The binder covers a small patch near the C-terminus of ferritin from a Bacteroidales bacterium, where two helical stretches and the short loop between them present hydrophobic side chains flanked by charged ones.

Target sequence: MLTKKVEEFCNRQIEREGYSSNLYLAMASWAETKGMEGIAAWLYAQADEEKEHMLKFIKWINERGGTAIIPEFKKPPVEYEGVPELFAEVLKHEQYISASINEVLEVAIAEKDHATTNWIQWFVDEQVEEESSAQQIIDKLNLAGANAIYLLDRDIMKLRGDD

The starting design is an 80-residue minibinder: GGGGGSPAQDARELAILRKEKVAILAHFKKKFPQYPDLYELLKKYLEDALRDNPDDPDKVAEEFNAAMDKILELQKEQAQ

Structure prediction before any mutation:
Amino acid sequence: MLTKKVEEFCNRQIEREGYSSNLYLAMASWAETKGMEGIAAWLYAQADEEKEHMLKFIKWINERGGTAIIPEFKKPPVEYEGVPELFAEVLKHEQYISASINEVLEVAIAEKDHATTNWIQWFVDEQVEEESSAQQIIDKLNLAGANAIYLLDRDIMKLRGDD
Amino acid sequence: GGGGGSPAQDARELAILRKEKVAILAHFKKKFPQYPDLYELLKKYLEDALRDNPDDPDKVAEEFNAAMDKILELQKEQAQ
Repeated sequence: MLTKKVEEFCNRQIEREGYSSNLYLAMASWAETKGMEGIAAWLYAQADEEKEHMLKFIKWINERGGTAIIPEFKKPPVEYEGVPELFAEVLKHEQYISASINEVLEVAIAEKDHATTNWIQWFVDEQVEEESSAQQIIDKLNLAGANAIYLLDRDIMKLRGDD
Repeated sequence: GGGGGSPAQDARELAILRKEKVAILAHFKKKFPQYPDLYELLKKYLEDALRDNPDDPDKVAEEFNAAMDKILELQKEQAQ
């Protein structure tokens, strides 16, 4: 069963993954206002995946005898300077989440919670992919520039793997 | 239908891709002046894509993406 400390850190991730979902949803809405259908679709898909991540933490806490608590969520930003700035924020946010996941892992190890230590590895692997995907898009934007978004928007969904 | 949009839609997409070629090359030259050989290679790839596929915006886009991926690969190798 969960220790109090592991339960606390897992509950913290409910807030962080839920906020991630809302952040990408807000970014997708912004992309729509700019007529960027492909970029919006990419961001909507990310929002759905982060909701799934939030649900995984909720279910784990409840399965392991804790109490999952759904918190209040902060309002995400509503405006972006452009697509390169938006994806820079995506990478920064994913790095923040990766650090958070590593903290859960360290607490689980310290508390000798082998079940959570094993279970969290899925997220460790997922975050490597999430950071890599964001960096790939940033590299393309750095090469093409902010005035050549049509090509990215047309083909960004092809960069997603089948999940 | 075969494999594309209408001729009018294709012409509009090709016009956009020609404008993006200009924007991409201007940006690369300004941001990465230390890679003049990569600039010339990118220019050649983008020009060839348009010349070789004058009525096929899907093929032009595919070749644009491949060119950009190749340039990114070469840029990373030279930066190391």

The binder's first helix runs past target residues Asn142 to Leu151, while its third reaches Asp139 and Lys140 on one side and Arg154 and Asp155 on the other. Each variant adds substitutions to the incumbent, the best design so far, and is compared with it. None of these binders has been made or assayed, so all structures and outcomes are computed predictions.

## Variant 1: Ile24Ala/Phe64Val

Ile24Ala/Phe64Val is predicted to weaken binding. On the first helix, Ile24 rests against the target's Ala144 and Ala148, whereas alanine reaches only Ala144. On the third, valine keeps phenylalanine's contact with target Leu151. Both side chains shrink, so poorer hydrophobic filling is plausible, though either could be responsible.

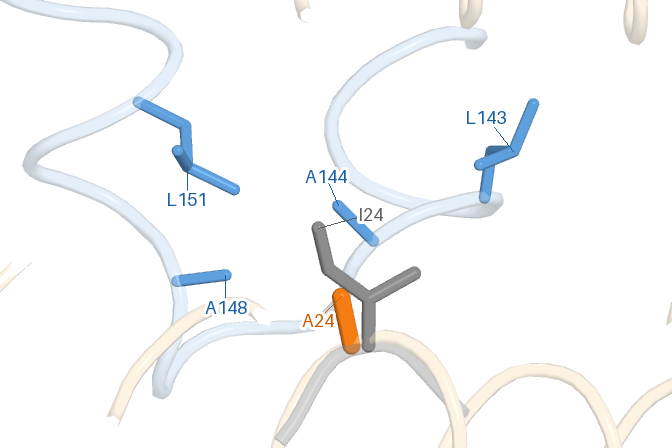
Ile24Ala, with the old side chain in gray, the new one in orange, and target Leu143, Ala144, Ala148 and Leu151 in blue. Dashes in these pictures mark polar contacts in a single prediction; some don't hold up in repeat predictions, and the text doesn't count them.

## Variant 2: His27Met/Phe28Met

With His27Met/Phe28Met, predicted binding is reduced. Both first-helix methionines touch target Leu143, but His27's hydrogen bond to the backbone of target Asn142 is gone. Binder Glu20 also loses its bonds to the target backbone at Ile149 and Tyr150. Hydrophobic contact seems a poor exchange for these polar interactions.

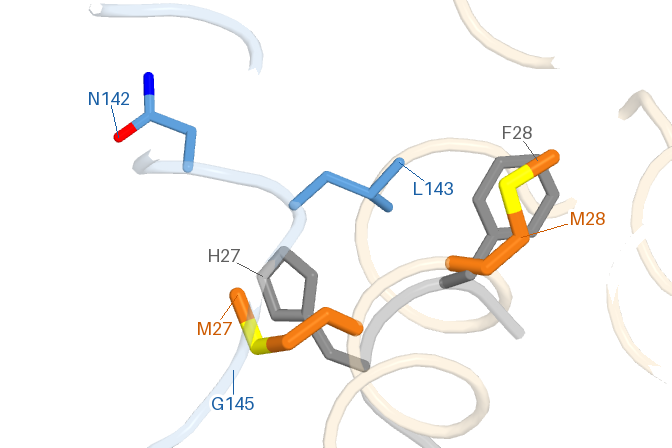
His27Met/Phe28Met beside target Asn142, Leu143 and Gly145, with the old binder laid onto the new pose.

## Variant 3: His27Asn/Phe28Ile/Glu62Asp

His27Asn/Phe28Ile/Glu62Asp is predicted to strengthen binding and becomes the incumbent. Asn27 keeps the hydrogen bond to the target backbone at Asn142 and adds one at Leu143, a residue Ile28 contacts as phenylalanine did. On the third helix, Glu62 had no steady partner, while Asp62 forms a salt bridge with target Lys158, albeit near the negative Asp155.

The new polar contacts may outweigh the loss of binder Lys31's hydrogen bond to Asn142, but no single substitution can take the credit.

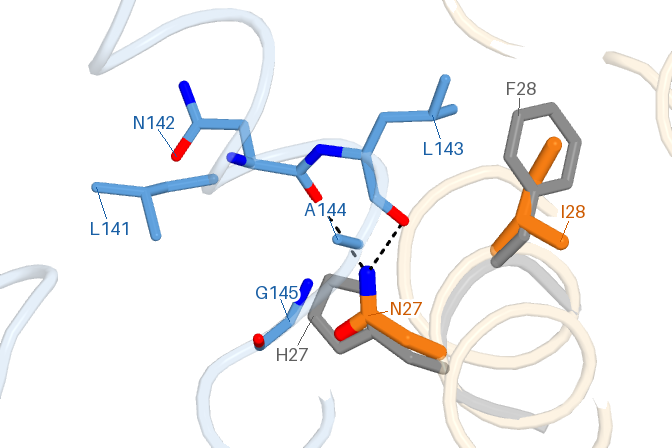
His27Asn/Phe28Ile against the target stretch from Leu141 to Gly145.

## Variant 4: Glu20Leu/Tyr35Phe/Glu47Asp

Glu20Leu/Tyr35Phe/Glu47Asp is predicted to be very damaging. From the first helix, Glu20 hydrogen-bonds to the backbone of target Ile149, Tyr150 and Leu151. These begin a helix, where exposed amide groups typically welcome a carboxylate. Leucine touches the same area but cannot make those bonds. Loop position 35 and second-helix position 47 lack steady target contacts before and after, making Glu20Leu the likeliest cause.

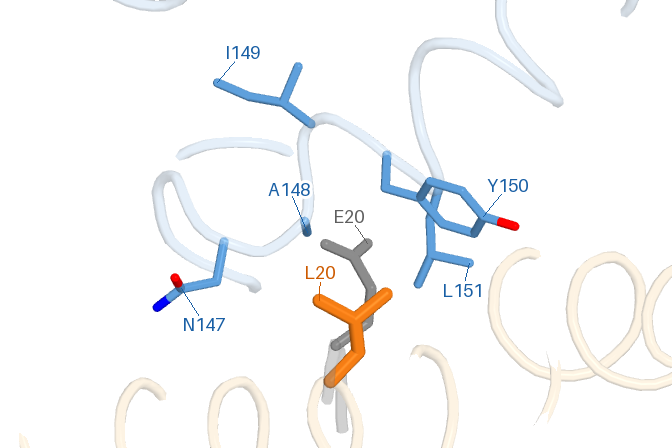
Glu20Leu beside target residues Asn147 to Leu151.

## Variant 5: Glu13Lys/Phe64Met

For Glu13Lys/Phe64Met, predicted binding is improved, and both substitutions join the incumbent. On the first helix, Glu13's hydrogen bond to target Tyr150 gives way to a glancing contact from lysine. Met64 still lies against target Leu151.

Nearby, binder Asp58 and Asn65 gain backbone-mediated hydrogen bonds with target Arg154 and Leu151, respectively, while Asp62 loses target Lys158 and Leu72 loses target Leu143. Flexible methionine may let the third helix settle better, although its effect is not isolated.

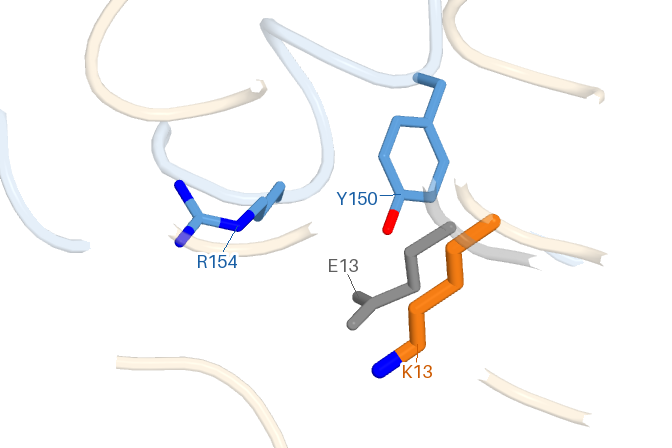
Glu13Lys with target Tyr150 and Arg154.

## Variant 6: Phe32Leu/Leu72Lys

The pair Phe32Leu/Leu72Lys is predicted to be harmful. Phe32, in a binder loop, covers target Asn142 and Leu143, but the smaller leucine only grazes Leu143. On the third helix, Lys72 touches target Asp139 as leucine did, with no salt bridge appearing. The lost loop packing may therefore go uncompensated.

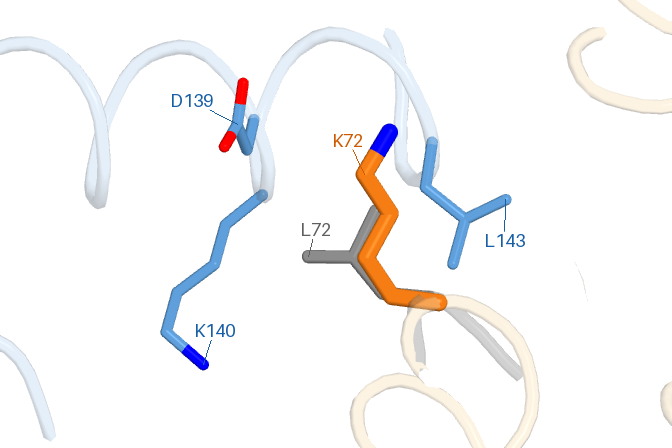
Leu72Lys near target Asp139, Lys140 and Leu143.

## Variant 7: Glu20Met/Asp58Pro/Leu72Lys

Glu20Met/Asp58Pro/Leu72Lys is predicted to weaken binding greatly. The variant cannot be placed reliably on the target, so its contacts are unknown. It removes both Glu20's backbone-binding carboxylate and the charge that pairs Asp58 with target Arg154. Either loss could matter, as could the lysine or a proline in the third helix.

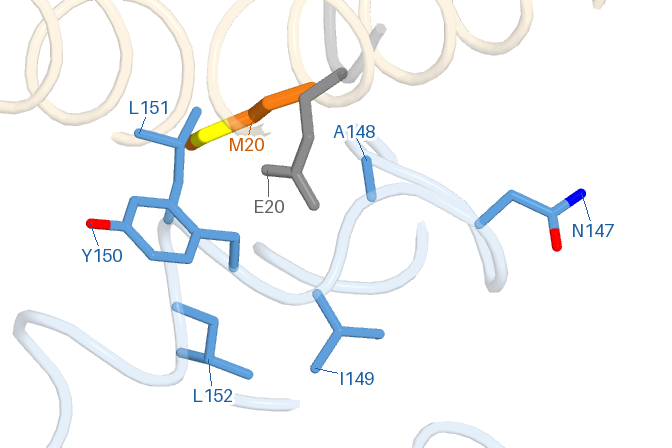
Glu20Met near target Asn147 to Leu152, with the variant laid onto the earlier design's pose.

## Variant 8: Lys13Leu/Glu20Ala/Ala61Asp

With Lys13Leu/Glu20Ala/Ala61Asp, predicted binding is sharply reduced, and again no dependable binding arrangement emerges. Lys13 had only a marginal contact with target Tyr150 to lose. More likely causes are that alanine cannot replace Glu20's hydrogen bonds, and that aspartate adds bulk and charge where third-helix Ala61 sits against target Arg154.

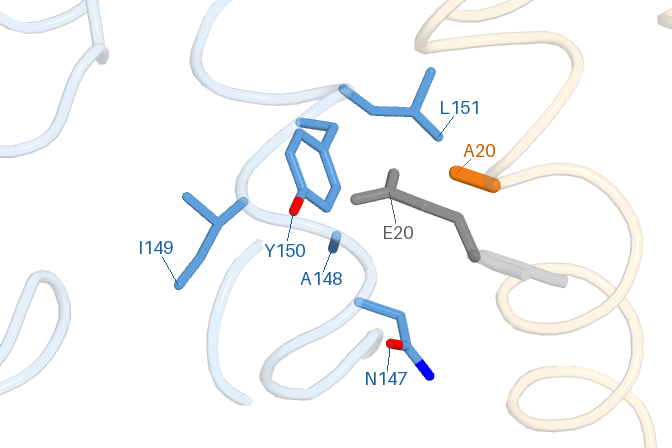
Glu20Ala with target residues Asn147 to Leu151.

## Variant 9: Asn27His/Asp62Glu/Asn65Ala

Asn27His/Asp62Glu/Asn65Ala, which restores two starting residues, is predicted to be damaging. His27 lacks asparagine's bond to the backbone of target Leu143. Asp62, which in the incumbent pairs with target Arg154, becomes a glutamate that just brushes Lys158. On the third helix, Ala65 touches target Asp155 but gives up Asn65's hydrogen bonds to that residue and the Leu151 backbone. Each substitution sheds a polar interaction, so the cost may be shared.

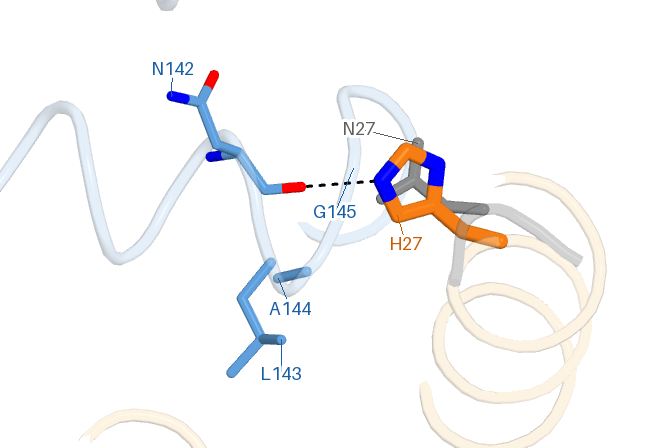
Asn27His alongside target Asn142, Leu143, Ala144 and Gly145.

## Variant 10: Glu20Phe/Ile28Tyr

Glu20Phe/Ile28Tyr is predicted to be very harmful. Phe20 spreads over target Asn147, Ala148, Tyr150 and Leu151 without glutamate's backbone hydrogen bonds, and binder Ile16 and Leu17 lose contact with Tyr150. Tyr28 still meets target Leu143. Although the tyrosine may contribute, the pattern suggests that even a broad hydrophobic surface cannot stand in for Glu20.

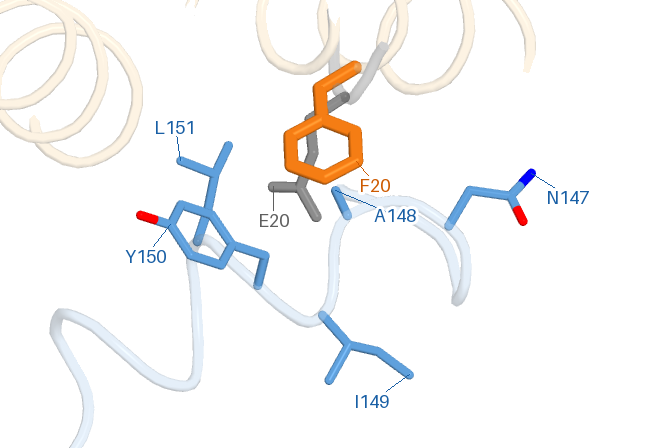
Glu20Phe against target residues Asn147 to Leu151.

## Variant 11: Ala61Glu/Ile71Leu

Ala61Glu/Ile71Leu is predicted to weaken binding severely, leaving the binder's placement uncertain. In the incumbent's third helix, Ala61 contacts target Arg154 and Ile71 contacts target Leu143. Glutamate beside arginine looks attractive, but there may be no room for it. Without reliable new contacts this remains a guess, and leucine's different branching could also matter.

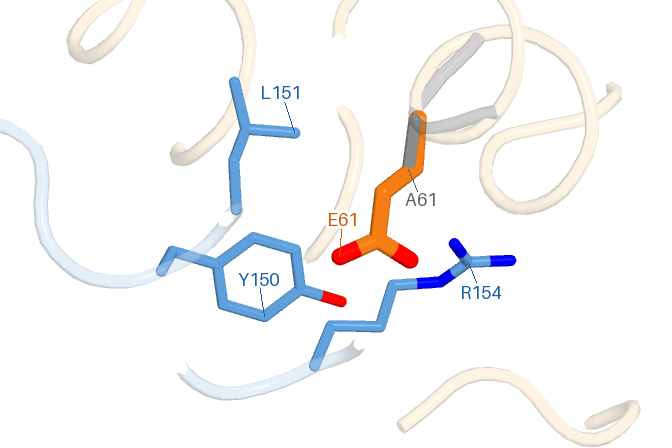
Ala61Glu near target Tyr150, Leu151 and Arg154, with the variant laid onto the earlier design's pose.

## Variant 12: Met68Thr/Asp69Gln

After Met68Thr/Asp69Gln, predicted binding is essentially unchanged, and the incumbent stays. Threonine only skims target Leu143 and Ala144, where methionine nestled, and Gln69 replaces a salt bridge to target Lys140 with a hydrogen bond. This part of the third helix appears to accept lighter contacts.

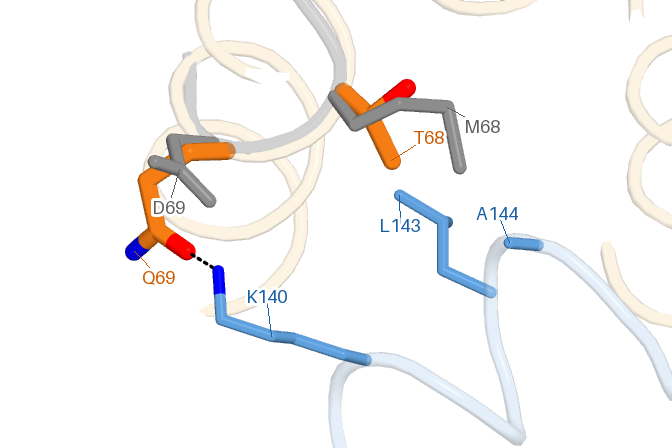
Met68Thr/Asp69Gln with target Lys140, Leu143 and Ala144.

## Variant 13: Ala23Glu/Ala61Met

Ala23Glu/Ala61Met is predicted to be highly damaging. On the first helix, Glu23 keeps alanine's contact with target Asn147. Met61 retains target Arg154 and also reaches Tyr150 and Leu151. The contacts alone do not explain the decline. Crowding at position 61 would fit the aspartate and glutamate variants too, but the new charge at 23 is another candidate.

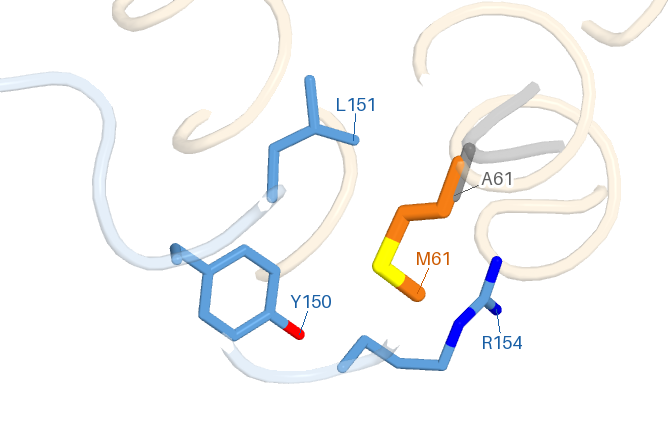
Ala61Met among target Tyr150, Leu151 and Arg154.

## Variant 14: Ala23Val/Asp62Pro

With Ala23Val/Asp62Pro, predicted binding is greatly reduced. Val23 trades contact with target Asn147 for a faint touch on Ala144, and Pro62 forfeits the salt bridge to target Arg154. Binder Asn27 and Phe32 also lose target Gly145 and Asn142, respectively. Proline may distort the third helix, or the branched valine may shift the first.

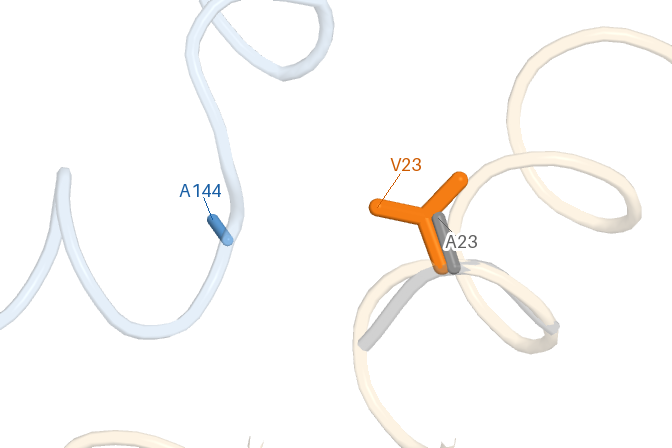
Ala23Val beside target Ala144, with the old binder laid onto the new pose.

## Variant 15: Gly2Arg/Lys76Tyr

Gly2Arg/Lys76Tyr is predicted to be tolerated, with no clear gain, and is not kept. Position 2, in the binder's N-terminal tail, has no steady target contact either way. On the third helix, Tyr76 abandons lysine's salt bridge to target Asp139, while binder Leu72 regains target Leu143. That peripheral salt bridge seems dispensable.

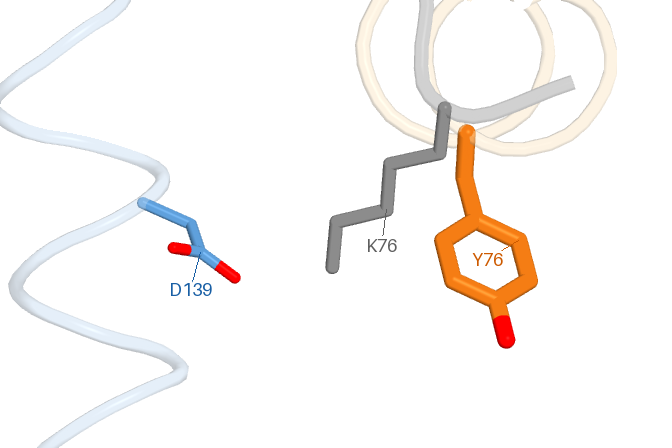
Lys76Tyr with target Asp139.

## What this target wants

The best design comes from variant 5 and carries Glu13Lys/His27Asn/Phe28Ile/Glu62Asp/Phe64Met. Its predicted binding is greatly improved over the start, and its interface is modelled with confidence.

Final sequence: GGGGGSPAQDARKLAILRKEKVAILANIKKKFPQYPDLYELLKKYLEDALRDNPDDPDKVADEMNAAMDKILELQKEQAQ

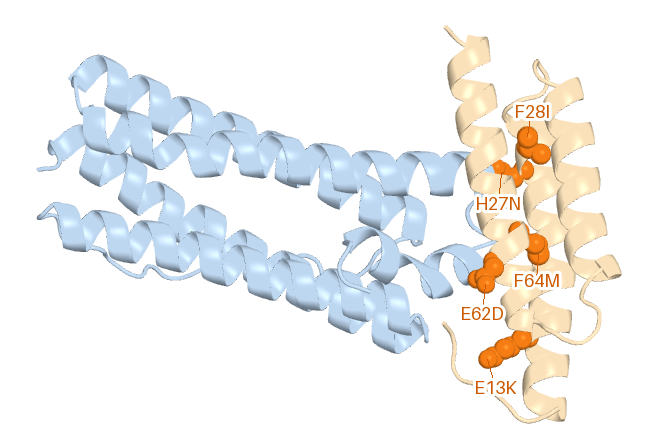
The final complex, with the target in pale blue, the binder in pale orange, and side chains that differ from the start as orange spheres.

The predictions favor a binder that hydrogen-bonds to the target's exposed backbone: glutamate at 20 for Ile149 to Leu151, asparagine at 27 for Asn142 and Leu143, and asparagine at 65 for Leu151. Hydrophobic side chains surround these anchors. Binder Ile16, Leu17 and Met64 cover target Tyr150 and Leu151, and Ile24 meets target Ala144 and Ala148. Binder Ile28, Phe32 and Ile71 gather around target Leu143. Beside target Arg154, the favored arrangement is a small alanine at 61 with aspartates at 58 and 62.

The predictions argue against hydrophobic replacements for Glu20, larger residues at 23 or 61, trimming Ile24 or Phe32, and proline in the third helix. Positions 68, 69 and 76 look more forgiving. Because every variant combines substitutions, these preferences remain inferences about the individual positions.